Engineer: The target is a JAB domain-containing protein from Bacilli, possibly a single domain of it: MNIEIKSEVIYVLKNLYKDSLPKETGGILFGYYSDDLTLAYITDIYYNIEDSKKAYRSFIRGKKGFKQYSKKMWREKKYYLGEWHTHPNSLPYMSIQDKNQMFEIQKSKKMKCPEPILLIIGEKDGYILLSTQIFLDSNIISKQKFI

The starting binder is a nanobody, numbered sequentially along its chain: QVQLVESGGGLVQAGDSLRLSCAASGRTSSISLMGWFRQALGKEREFVAVIWGGIGSTYYTDSVKGRFTISRDNAKNTVYLQMNSLKPEDTAVYYCARRDLRGLGLLSDPDGYQYWGQGTQVTVSS

Where do they meet?

Analyst: The binder's CDR2 and CDR3 cover the target's helix from Ser7 to Asp19, with CDR3 also reaching the strand and loop from Thr43 to Asn48 and a helix bearing Tyr69 and Lys72. All structures and outcomes here are computed predictions, not measurements.

Engineer: Each round alters the incumbent, the best design so far, and swaps are always in the binder. What about Trp52Leu? The tryptophan lies against target Tyr11, Asn15 and Leu16.

Analyst: It is predicted to be severely damaging, with no reliable binding pose. Leucine probably cannot cover the helix as the broad indole does.

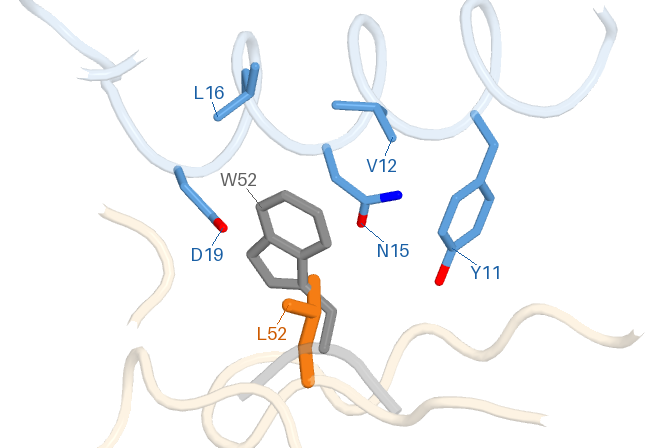
Trp52Leu near target Tyr11, Asn15 and Leu16, with the old side chain gray, the new orange and target residues blue. In every panel, a dashed line is a polar contact in that particular model; the discussion ignores those that don't recur across predictions.

Engineer: And Leu101Thr/Gly103Phe? Both original residues hydrogen-bond through their backbones to target Asn48.

Analyst: The pair is predicted to be damaging. Both bonds disappear, and binder Trp52 leaves Tyr11. Replacing a flexible glycine may distort the loop, but either swap could be responsible.

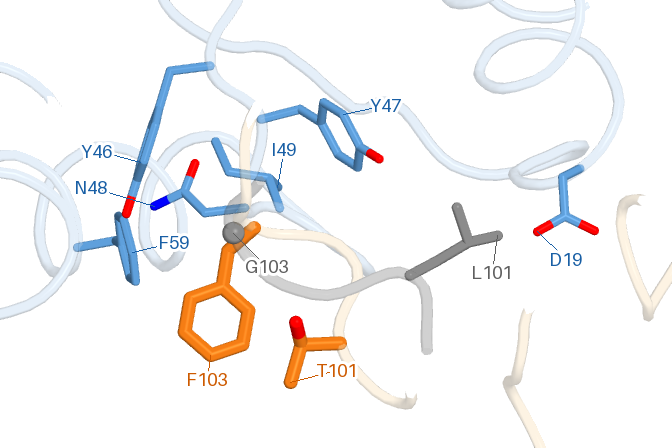
Leu101Thr/Gly103Phe near target Tyr47 and Asn48.

Engineer: What of Gly105Asp/Leu107Tyr? Gly105's backbone bonds to target Tyr47; Leu107's bonds to Glu8 while its side chain meets Tyr11 and Val12.

Analyst: Severe damage is predicted, and no dependable pose emerges. A charge near hydrophobic surface or a crowded tyrosine might explain it.

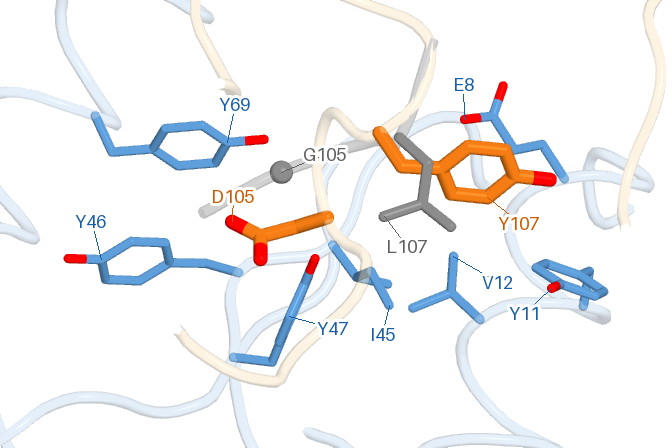
Gly105Asp/Leu107Tyr overlaid on the earlier pose, near target Glu8, Tyr11 and Tyr47.

Engineer: How does Leu101Val fare, given leucine's backbone bond to target Asn48?

Analyst: It is predicted to be tolerated, leaving the incumbent in place. Valine only grazes Tyr47 and Asn48, while binder Trp52 gains a hydrogen bond to Asp19. The leucine seems dispensable.

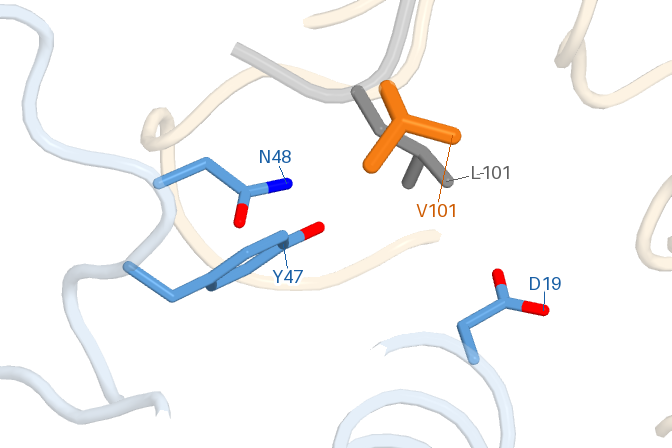
Leu101Val near target Tyr47 and Asn48.

Engineer: Take Ser57Gly/Leu101Phe. Ser57 hydrogen-bonds to target Tyr11 and Asn15, and Leu101 to Asn48.

Analyst: Together they are predicted to be damaging. Glycine merely brushes Tyr11, and phenylalanine Asn48. Losing serine's hydroxyl is a plausible cause, though that swap isn't isolated.

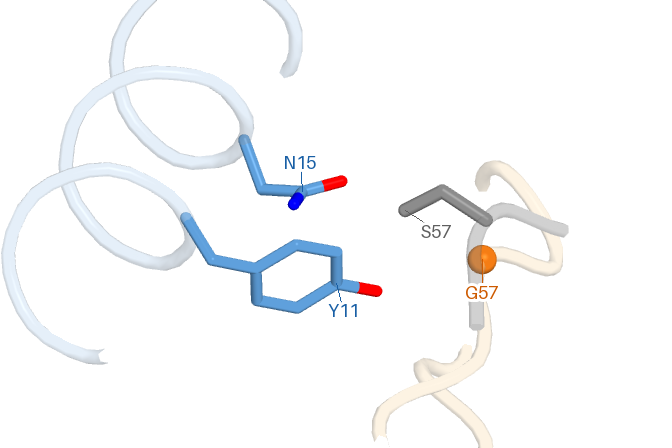
Ser57Gly near target Tyr11 and Asn15.

Engineer: And Leu106Val, where leucine rests on target Glu8 and Asp44?

Analyst: The prediction is that it's tolerated, without displacing the incumbent. Valine keeps only Glu8, binder Leu101 and Gly105 lose their backbone bonds, and binder Asp109 nears the like-charged Glu76. The contacts don't explain why this costs so little.

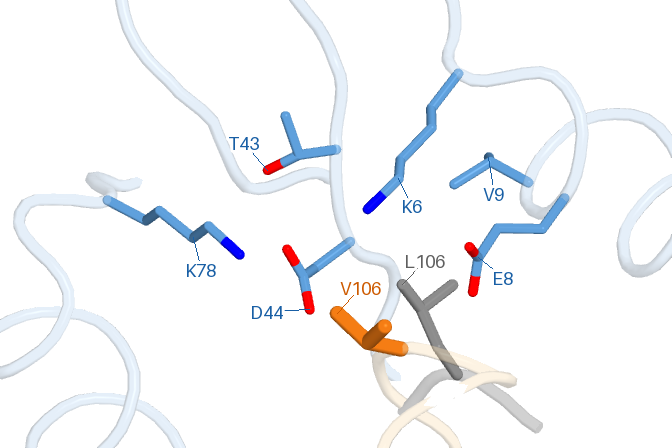
Leu106Val near target Glu8 and Asp44.

Engineer: What about Gly105Leu/Asp109Glu? Gly105 has its backbone bond to target Tyr47, and Asp109 a salt bridge with Lys72.

Analyst: This is predicted to be advantageous and becomes the incumbent. Leu105 nestles against Val12, Leu16, Ile45 and Tyr47 and bonds backbone to backbone with Ile45, while Glu109 holds no stable contact. Binder Val50 gains Tyr11 and Trp52 gains Asp19, though Arg99 loses Tyr47. Filling a hydrophobic patch may outweigh the lost salt bridge, but the swaps share the credit.

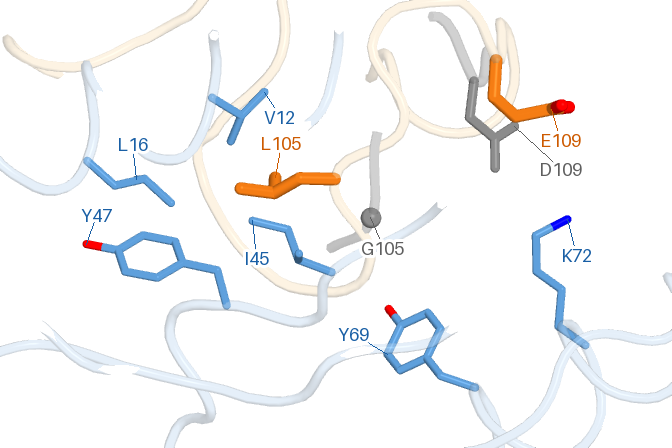
Gly105Leu/Asp109Glu near target Val12, Leu16, Ile45, Tyr47 and Lys72.

Engineer: Consider Gly54Ser/Leu104His. Gly54 has no lasting contact, and Leu104 now sits against target Phe30, Tyr69, Lys72 and Met73.

Analyst: They are predicted to be advantageous, and both carry forward. Ser54 hydrogen-bonds to Asp19, while His104 lies against Asp44 and Tyr69 and bonds to both. Each probably supplies a partner for the target's polar groups, though their separate contributions are unknown.

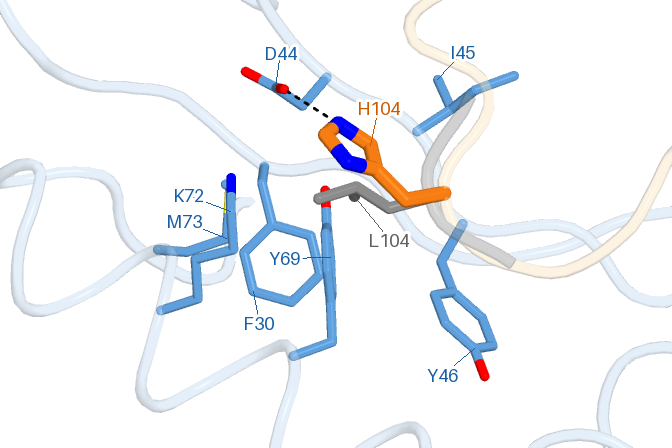
Leu104His near target Phe30, Asp44, Tyr69, Lys72 and Met73.

Engineer: Arg102 hardly reaches target Tyr47. What does Arg102Tyr do?

Analyst: It is predicted to be severely damaging. Tyrosine just skims Asn48, while binder Arg99 regains Tyr47 and Leu106 reaches Lys6. These contacts don't account for the drop; arginine's charge or its effect on loop shape may matter.

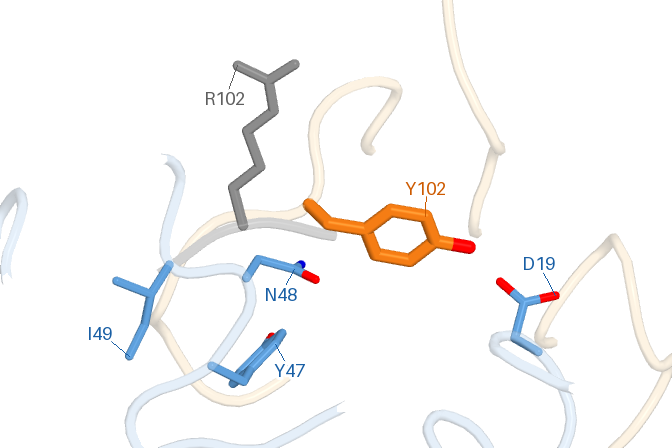
Arg102Tyr near target Tyr47 and Asn48.

Engineer: And His104Trp, replacing the histidine bonded to target Asp44 and Tyr69?

Analyst: That is predicted to be damaging. Tryptophan leans on Tyr46 and Tyr69 but makes neither hydrogen bond, suggesting that a compact polar ring suits this spot better than added bulk.

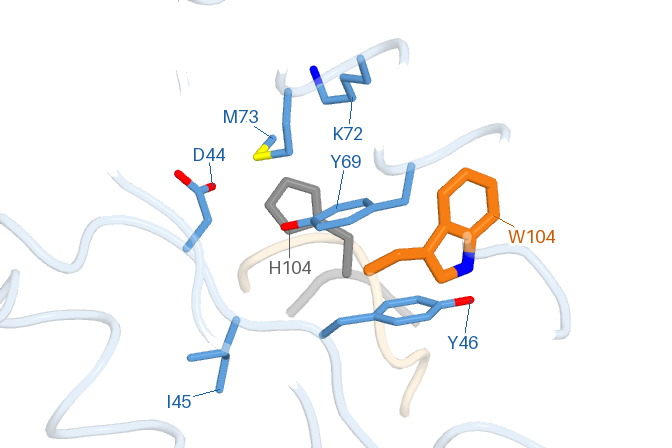
His104Trp near target Asp44, Tyr46 and Tyr69.

Engineer: How about Ser57Phe/Ser108His? Ser57 bonds to target Tyr11 and Asn15, and Ser108 to Glu8 through both backbone and hydroxyl.

Analyst: The combination is predicted to be severely damaging and yields no credible pose. Either ring could crowd the helix where a small hydroxyl fits.

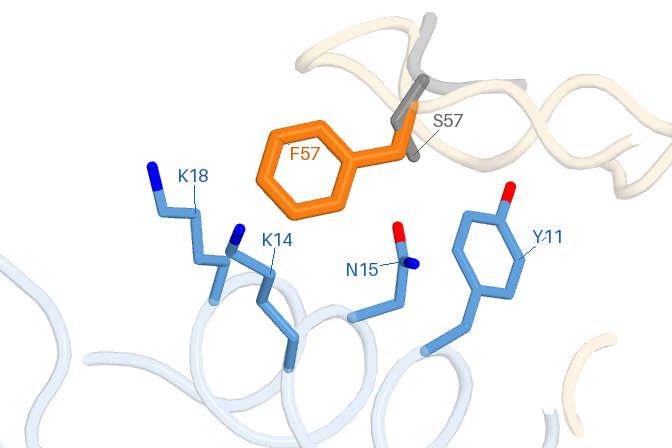
Ser57Phe near target Tyr11 and Asn15.

Engineer: What of Leu107Val? Leucine still touches target Tyr11 and Val12, with its backbone bonded to Glu8.

Analyst: Predicted to be advantageous, it joins the incumbent. Valine keeps the backbone bond and packs against Glu8 and Tyr11. Binder Arg99 and His104 now bond to Tyr47, and Gly103 to Asn48, although Ser57 loses its side-chain bond to Tyr11 and His104 leaves Tyr69. The shorter side chain may let CDR3 settle against the target's loop.

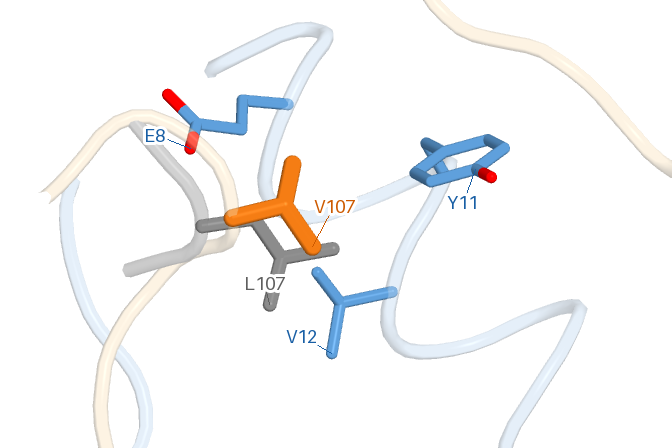
Leu107Val near target Glu8, Tyr11 and Val12.

Engineer: And Ser108Leu alone, at the serine that grips target Glu8?

Analyst: It is predicted to be severely damaging, with no trustworthy pose. Leucine adds bulk and has no hydroxyl for the carboxylate, so serine's size, its bonding or both appear important.

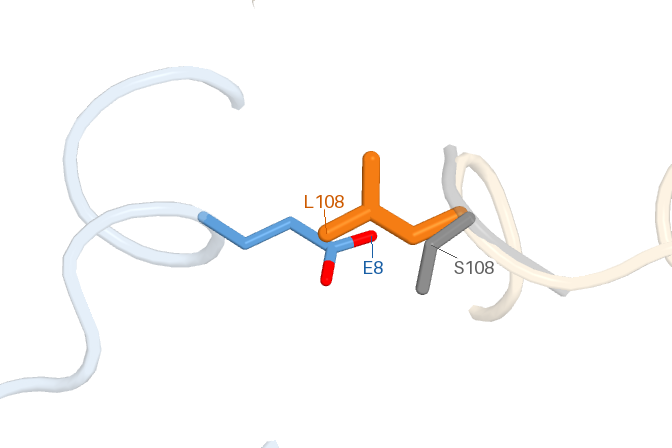
Ser108Leu overlaid on the earlier pose, near target Glu8.

Engineer: Take Tyr59Leu/Leu105Asp. Tyr59 bonds to target Ser7 and the Glu8 backbone, and packs against both and Tyr11. Leu105 now touches Lys72, its backbone bonded to Tyr47.

Analyst: Again the prediction is severely damaging, without a reliable pose. Leucine lacks tyrosine's ring and hydroxyl, and aspartate may be ill suited to the nearby hydrophobic surface. Either could suffice.

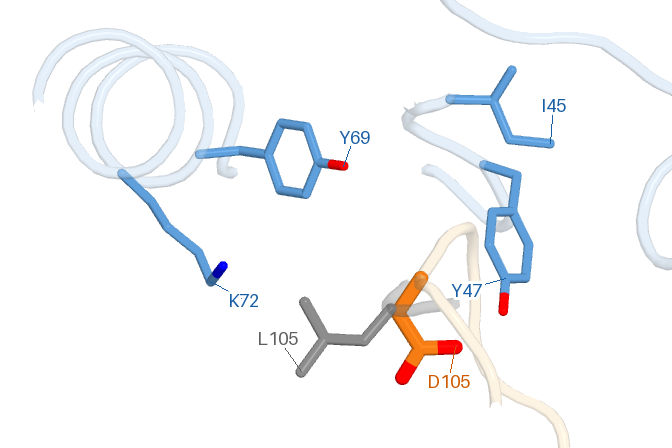
Leu105Asp overlaid on the earlier pose, near target Ile45, Tyr47 and Lys72.

Engineer: What about Arg102Asp/Ser108Asn? Arg102 now grazes target Asn48, and Ser108 holds Glu8.

Analyst: These are predicted to be severely damaging, and no convincing pose forms. Both positions have already proved sensitive to single swaps, so the charge reversal, the larger amide or both may be to blame.

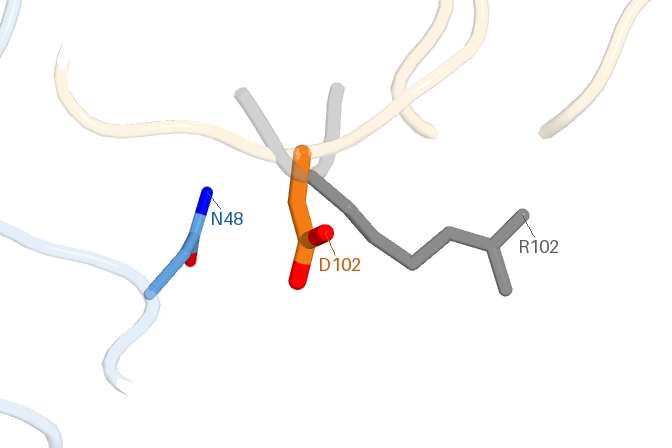
Arg102Asp overlaid on the earlier pose, near target Asn48.

Engineer: And Leu105Val, where leucine contacts target Lys72 and Tyr47?

Analyst: It is predicted to be damaging. Valine scarcely meets Tyr47, and binder Leu101 and His104 lose their bonds to Asn48 and Tyr47, though His104 regains Tyr69. Branching so near the backbone may unsettle the loop.

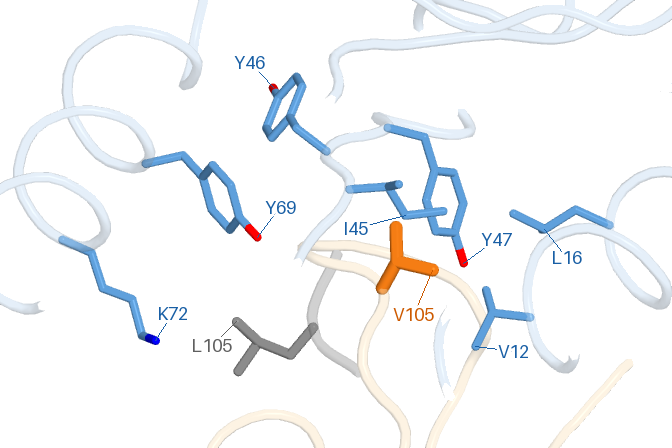
Leu105Val near target Tyr47 and Lys72.

Engineer: Which design comes out best?

Analyst: The one carrying Gly54Ser/Leu104His/Gly105Leu/Leu107Val/Asp109Glu, predicted to be far better than the start, with a confidently modelled interface: QVQLVESGGGLVQAGDSLRLSCAASGRTSSISLMGWFRQALGKEREFVAVIWGSIGSTYYTDSVKGRFTISRDNAKNTVYLQMNSLKPEDTAVYYCARRDLRGHLLVSEPDGYQYWGQGTQVTVSS

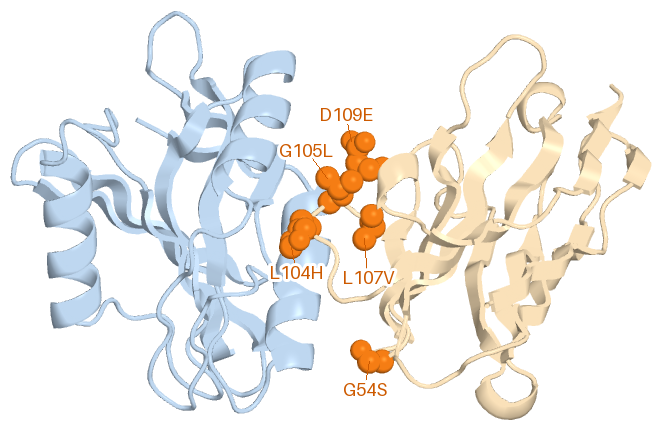
The final complex, with the target pale blue, the binder pale orange and side chains that differ from the start as orange spheres.

Engineer: So what does this target want from a binder?

Analyst: Along its helix, the predictions favor a broad aromatic at binder position 52, covering target Tyr11 through Leu16, a compact valine at 107, and serine at 108 for Glu8. Tyr59 beside target Ser7, Ser57 beside Asn15 and Ser54 beside Asp19 also look useful, though they were changed only in pairs.

At target Tyr46 to Asn48, they favor a CDR3 whose backbone can hydrogen-bond, with histidine over tryptophan at 104 and leucine over valine at 105. Binder Arg102 is worth keeping despite its slight contact, while 101 and 106 each accept valine.

They argue against shrinking Trp52, enlarging Ser108 or replacing Arg102 and, on paired evidence only, against aspartate at 105 or aromatic rings at 57, 103 and 107.